# Substitutions in a nanobody against a Vulcanisaeta DUF1292 protein

The target was a DUF1292 domain-containing protein from Vulcanisaeta: MRIINYDKLMNFIRSNPQYEFRETEGTVELLFHAPSEEEAAGTEDVNDEAGPMIIVLFTKRGDELVPREAWIERGGSRQRMSVDELDTWLEFVDMYT

The starting nanobody, numbered sequentially rather than by an antibody scheme: ELQLVESGGGLVQAGGSLTVSCAASGRTSSIAFMAWSRQAPGKERELVAGILDGTITAYADTVKGRFTISRDNAKNTLYLQMNSLKPEDTAMYYCAATLGELAPFRASGYYWGQGTQVTVSG

Co-folded model of the target and the binder:
């Protein structure tokens, strides 16, 4: 499990419109609408059923965010995923300046 | 599915340059994220450089200014141009990729190549 700096994550998601976030005291919820194969190829039909959504819940620890829970949502069904699955993406975000 | 094959590794003297390549085949039109990782003997694998959506790049601090990641979409090939090589760059270099449907958020959903060895003497 990788911990990420709050400012680094916020800088990355502000630059990328596929991300939504919601912050309350002590927590951050990140939502990512992943592209479908058609959207990745640039031939998308824009509707709210394209691609899966990834949902991540973090808790704040000082200036750091600790991943606690994550889900993949498809067509209204939600499946839990291990937060360890985020490690490669968080490593990329940590490198992004 | 997706297959990744690295090439271009070899022995090079410190201060030299080398380009490694990763040829992708299969479901290449759906690739959302590609990256180079490396692993030296006795060390953990580390992300070296990544390219997201073909345009957003990031580099580990240890390689910034020396390495350049690029992708040729027509050839479905990822490159890592490595300049000013140091002995500490010696490692097996692995290509990684994710598809758009699997999202870059699933480490278990990454496709990996077999690696290409880069050895820097000097």
């Amino acid at each position: 499990m990788r911990i990420i700096n709050y400012d680094k994550l916020m800088n990355f998601i502000r630059s990328n419109p596929q991300y939504e976030f919601r912050e309350t005291e002590g927590t951050v919820e990140l939502l990512f609408h992943a592209p479908s194969e058609e959207e990745a190829a640039g031939t998308e039909d824009v509707n709210d059923e394209a691609g899966p959504m990834i949902i991540v819940l973090f808790t704040k620890r000082g200036d750091e965010l600790v991943p606690r829970e994550a889900w993949i949502e498809r067509g209204g069904s939600r499946q839990r995923m291990s937060v360890d699955e985020l490690d490669t993406w968080l490593e990329f975000v940590d490198m992004y300046t | 599915e997706l297959q990744l094959v690295e090439s271009g590794g070899g022995l090079v003297q410190a201060g030299g340059s080398l380009t490694v390549s990763c040829a992708a085949s299969g479901r290449t039109s759906s690739i959302a994220f590609m990256a180079w990782s490396r692993q030296a003997p006795g060390k953990e694998r580390e992300l070296v450089a990544g390219i997201l959506d073909g345009t957003i790049t990031a580099y580990a601090d240890t390689v910034k200014g020396r390495f350049t990641i690029s992708r040729d979409n027509a050839k479905n090939t990822l490159y890592l141009q490595m300049n000013s090589l140091k002995p500490e760059d010696t490692a097996m270099y692995y290509c990684a990729a994710t598809l758009g449907e699997l999202a870059p958020f699933r480490a278990s959903g990454y496709y990996w190549g077999q690696g290409t060895q880069v050895t820097v003497s000097g």

None of these binders was made or assayed; all structures and binding effects are predictions.

## CDR2 and the target helix bearing Phe92 and Met95

The first variant, Y59M, replaced a CDR2 tyrosine that only grazed target Met95. The modelled interaction got stronger, and this variant became the template for further substitutions. Met59 touched Met95 just as lightly, so the contacts did not explain the gain.

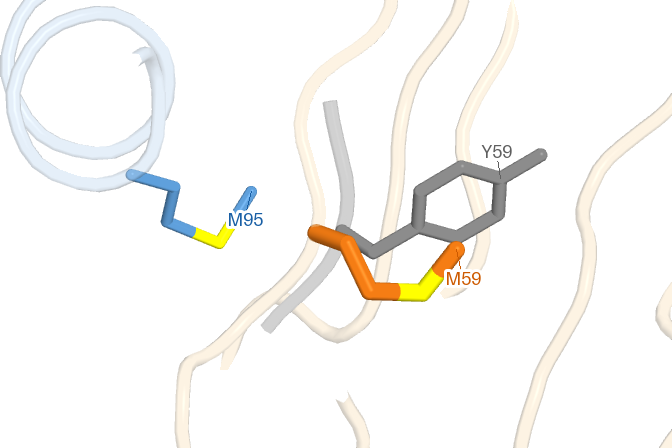
Y59M beside target Met95, with the old side chain in gray, the new one in orange and the target in blue. Here and below, any dashes link polar atoms that lie close in one sampled model; a bond that most other predictions lack is treated as absent in the text.

I56L+A58L changed two binder residues that lay against target Phe92 and Tyr96, with Ala58 also reaching Met95. The pair was predicted to destabilize the complex severely and was dropped. No reliable pose emerged. Altered branching at 56 or added bulk at 58 could have spoiled the fit.

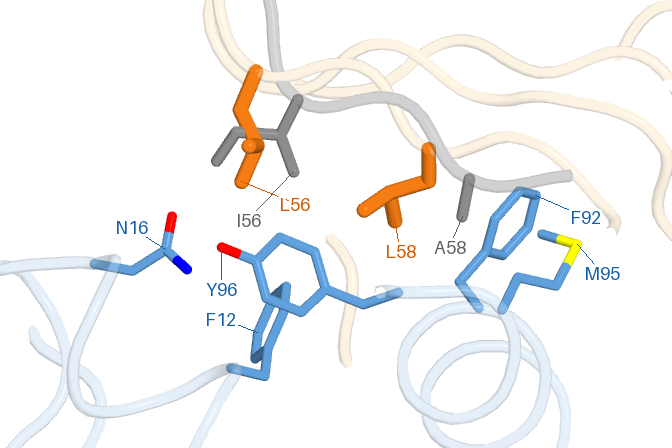
I56L+A58L near target Phe92, Met95 and Tyr96.

L52Q put a polar amide in place of a leucine resting on target Phe92. The modelled interaction weakened, so Leu52 stayed. Gln52 still met the same ring, leaving the cause unclear, though glutamine may have been a poorer partner for an aromatic surface.

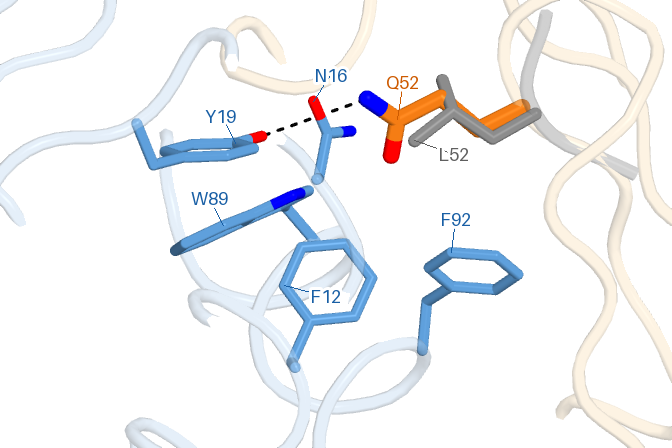
L52Q with target Phe12, Trp89 and Phe92.

I56D+M59Y placed a carboxylate where isoleucine had covered target Phe92 and Tyr96, and restored the tyrosine near Met95. This was predicted to be damaging, and the template was kept. Asp56 scarcely reached either ring, and CDR3 contacts shifted. Lost hydrophobic packing was a plausible cause, but undoing Y59M could also have contributed.

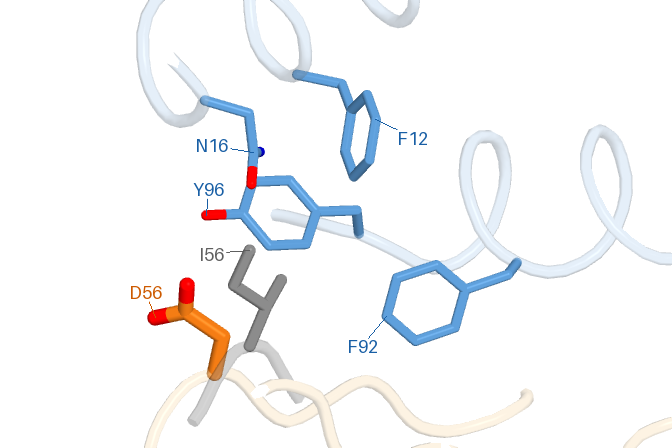
I56D near target Phe92 and Tyr96.

G50N added a side chain to a CDR2 glycine in faint contact with target Phe92 and Met95. The modelled interaction became far weaker, and glycine was retained. The variant could not be placed with confidence, suggesting that there was little room against the helix.

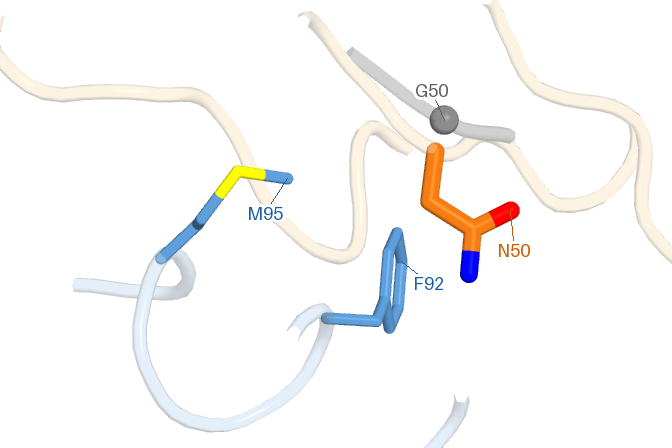
G50N laid onto the earlier design's pose, beside target Phe92 and Met95.

## The target's strands and helix, facing CDR3 and CDR2

In CDR3, L102N replaced a leucine nestled against target Pro52, Ile54 and Ile72. It was predicted to be tolerated, with no advantage, and was not adopted. Asn102 held no lasting contact, and binder Glu101 lost its salt bridge to target Arg74. New contacts may have compensated, including a salt bridge from binder Arg27 to target Glu37.

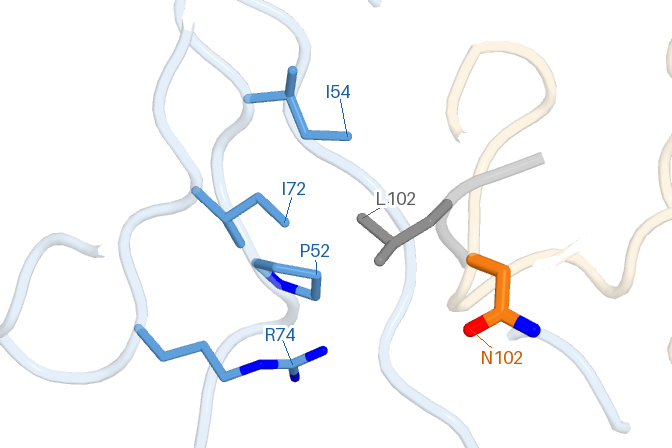
L102N among target Pro52, Ile54, Ile72 and Arg74.

Back in CDR2, A58L alone enlarged the alanine that sat against target Phe92, Met95 and Tyr96. Predicted to be highly damaging, it was discarded. Again there was no trustworthy pose. This substitution was enough to reproduce the outcome of I56L+A58L, probably because leucine overfilled a space suited to a methyl group.

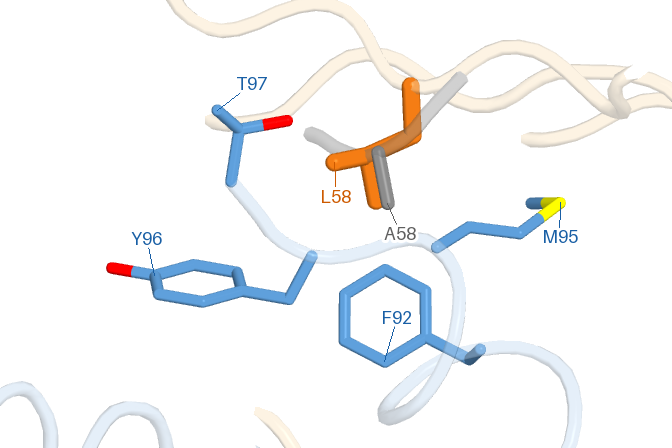
A58L with target Phe92, Met95, Tyr96 and Thr97.

T57R changed the neighbouring threonine, which merely brushed target Phe92 and Tyr96. Predicted binding hardly moved, and the template stood. Arg57 remained equally peripheral, which likely explained why a long, charged side chain could be accommodated.

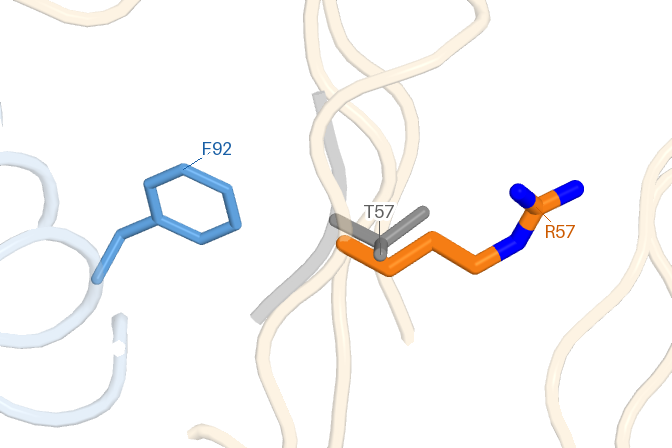
T57R near target Phe92.

## CDR3 between target Pro52 and Trp89

M59Y+E101L combined the reversion near target Met95 with removal of a CDR3 glutamate. That glutamate had touched target Pro52 and paired with Arg74, while lying close to the like-charged Glu37. The variant was predicted to destabilize the complex greatly and was set aside. Leu101 only skimmed target Phe32 and Pro35, and Tyr59 stayed marginal. Position 101 may prefer a polar group, but the two substitutions were not separated, and other variants had lost the salt bridge without penalty.

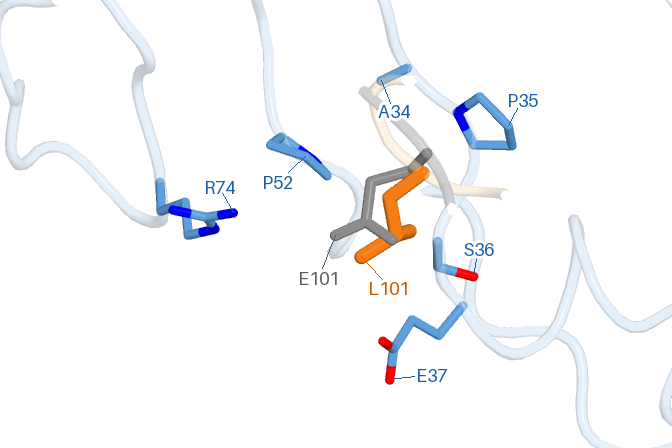
E101L near target Pro35, Glu37, Pro52 and Arg74.

P104L exchanged the CDR3 proline lying on target Trp89 for leucine. The change was predicted to be advantageous and entered the template. Leu104 still met Trp89, while binder Glu101 traded target Pro52 and Arg74 for Phe32 and a hydrogen bond to Gln18. Leucine may have covered the indole better, or removing proline's backbone constraint may have let the loop settle.

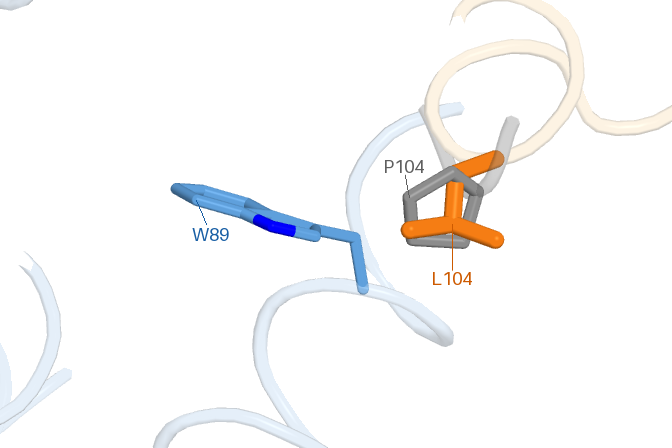
P104L against target Trp89.

L102W introduced an indole where leucine now contacted target Ala34, Pro52, Ile54 and Ile72. A weaker modelled interaction resulted, so Leu102 remained. Trp102 kept only Pro52 and Ile72, and binder Glu101 lost its hydrogen bond to target Gln18. Since the smaller asparagine had been tolerated, excess bulk seemed a likelier problem than lost packing.

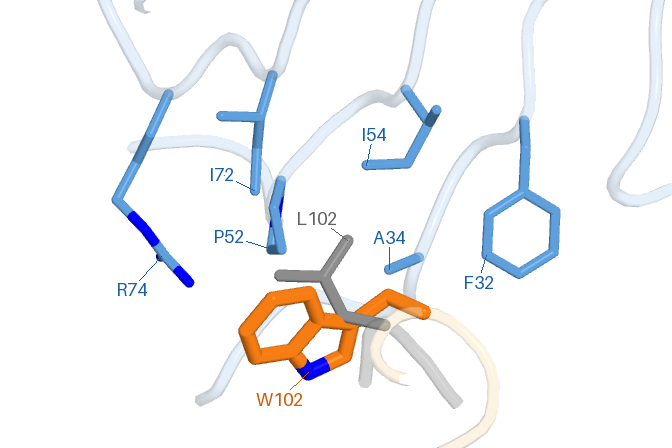
L102W among target Ala34, Pro52, Ile54 and Ile72.

## The three CDRs around target Phe92

F33Y added a hydroxyl to the CDR1 ring that leaned on target Phe92. It was predicted to destabilize the complex and was not carried forward. Tyr33 kept that contact, while CDR3 rearranged its bonds to target Glu85 and binder Leu102 left target Ile72. The hydroxyl may have been costly to bury, although the contacts gave no clear answer.

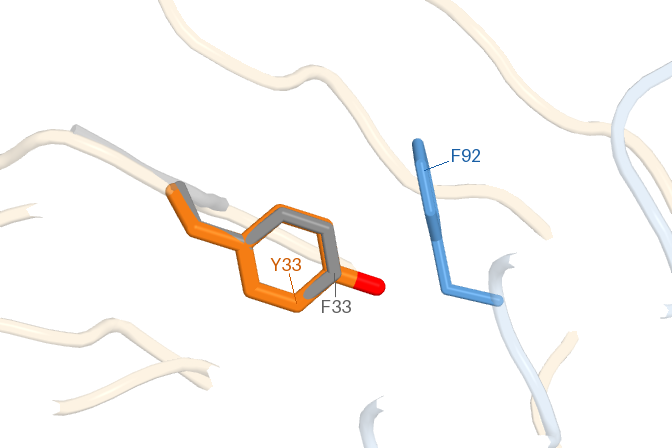
F33Y beside target Phe92.

G50F placed an aromatic ring on the glycine that lightly touched target Phe92 and Met95. The prediction was severely damaging, and Gly50 stayed. Phe50 did pack against both residues, but binder Ile56 lost target Phe92, and binder Ala58 lost Phe92 and Tyr96. The ring apparently wedged its neighbours away, consistent with the crowding inferred for G50N.

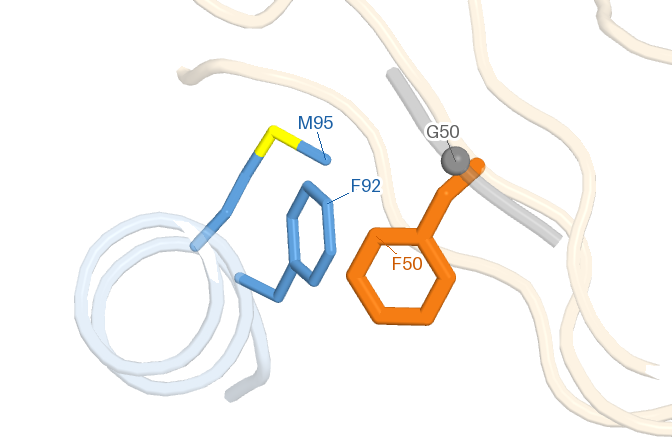
G50F against target Phe92 and Met95.

M59Y+L104F restored the tyrosine at the edge of target Met95 and replaced the leucine on target Trp89. Together they were predicted to stabilize the complex, and the variant became the template. Tyr59 still made little contact, whereas Phe104 spanned target Trp89 and Phe92. Binder Ala107 and Ser108 gained backbone hydrogen bonds with target Glu85, which lost its salt bridge to binder Arg106. A ring joining two target aromatics was the likelier source of the gain, since tyrosine at 59 had earlier been the less favorable choice.

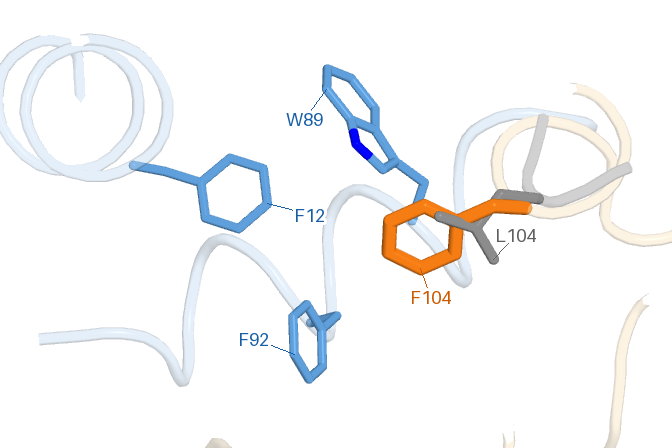
L104F with target Phe12, Trp89 and Phe92.

## Both ends of the target helix

L52R+A107R replaced the leucine on target Phe92 and an alanine that touched target Glu85 and hydrogen-bonded to it through the backbone. The modelled interaction was essentially unchanged, and neither substitution was kept. Arg52 left Phe92 and barely reached target Phe12 and Asn16. Arg107 preserved the bond between backbones and added a salt bridge to target Asp87. A loss at one site may have cancelled a gain at the other, but neither was tried alone.

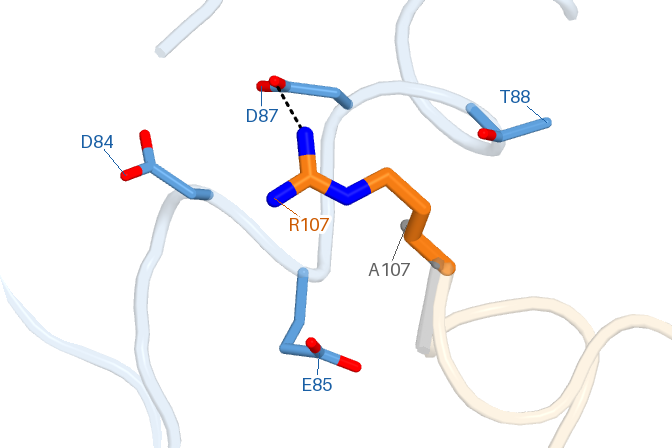
A107R near target Asp84, Glu85, Asp87 and Thr88.

T57L put a hydrophobic side chain in place of the threonine on the fringe of target Phe92 and Tyr96. It was predicted to be tolerated without benefit, leaving the template as it was. Like arginine before it, Leu57 hardly engaged the target, suggesting that this side chain pointed away from the interface.

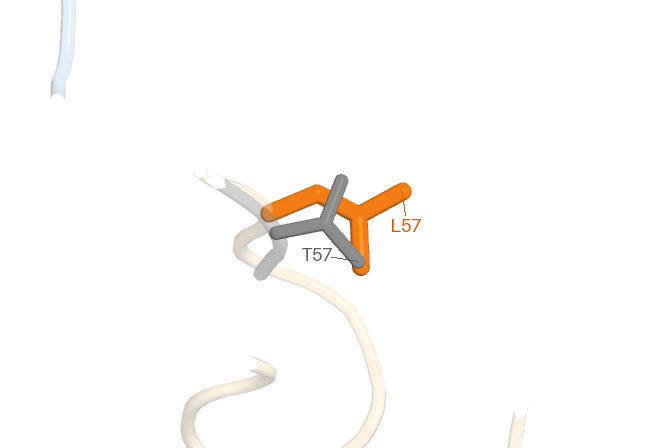
T57L, with no target residue close enough to be drawn.

## The interface as a whole

The best design came from the M59Y+L104F variant: ELQLVESGGGLVQAGGSLTVSCAASGRTSSIAFMAWSRQAPGKERELVAGILDGTITAYADTVKGRFTISRDNAKNTLYLQMNSLKPEDTAMYYCAATLGELAFFRASGYYWGQGTQVTVSG

Because position 59 had returned to tyrosine, this design differed from the start only by P104F. That single substitution made the modelled interaction far stronger, and the interface was predicted with confidence.

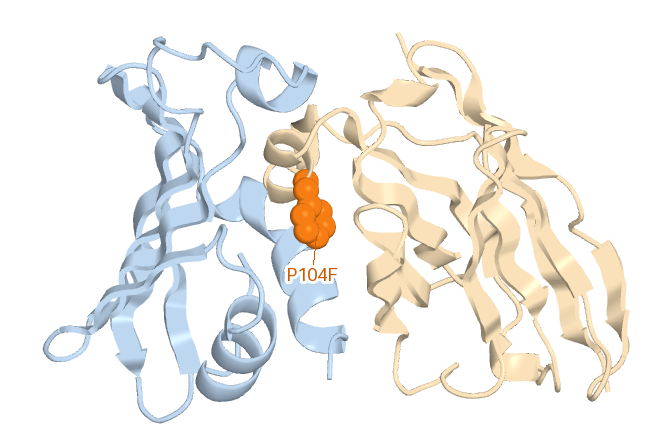
The final complex, with the target in pale blue, the binder in pale orange and the P104F side chain as orange spheres.

The predictions favored hydrophobic coverage of the target helix bearing Trp89, Phe92 and Met95. In CDR3, this meant an aromatic ring at 104 bridging target Trp89 and Phe92, beside Phe105, which contacted target Tyr19, Phe32, Ile54, Leu86 and Trp89. Binder Phe33, Leu47, Leu52 and Ile56 completed the nonpolar surround of Phe92, with Gly50 and Ala58 apparently needing to stay small. Hydrogen bonds bordered this core, from binder Glu101 to target Gln18, from binder Ala107 and Ser108 to target Glu85, and from the binder's Leu47 backbone to target Glu91. Leu47, Phe105 and Ser108 were never varied, so their roles rested on modelled contacts alone.

The predictions disfavored added bulk at binder positions 50 and 58 most clearly, along with tryptophan at 102, a hydroxyl at 33 and glutamine at 52. Aspartate at 56 and leucine at 101 were suspect but appeared only in pairs, while position 57 accepted both charged and hydrophobic side chains without gain.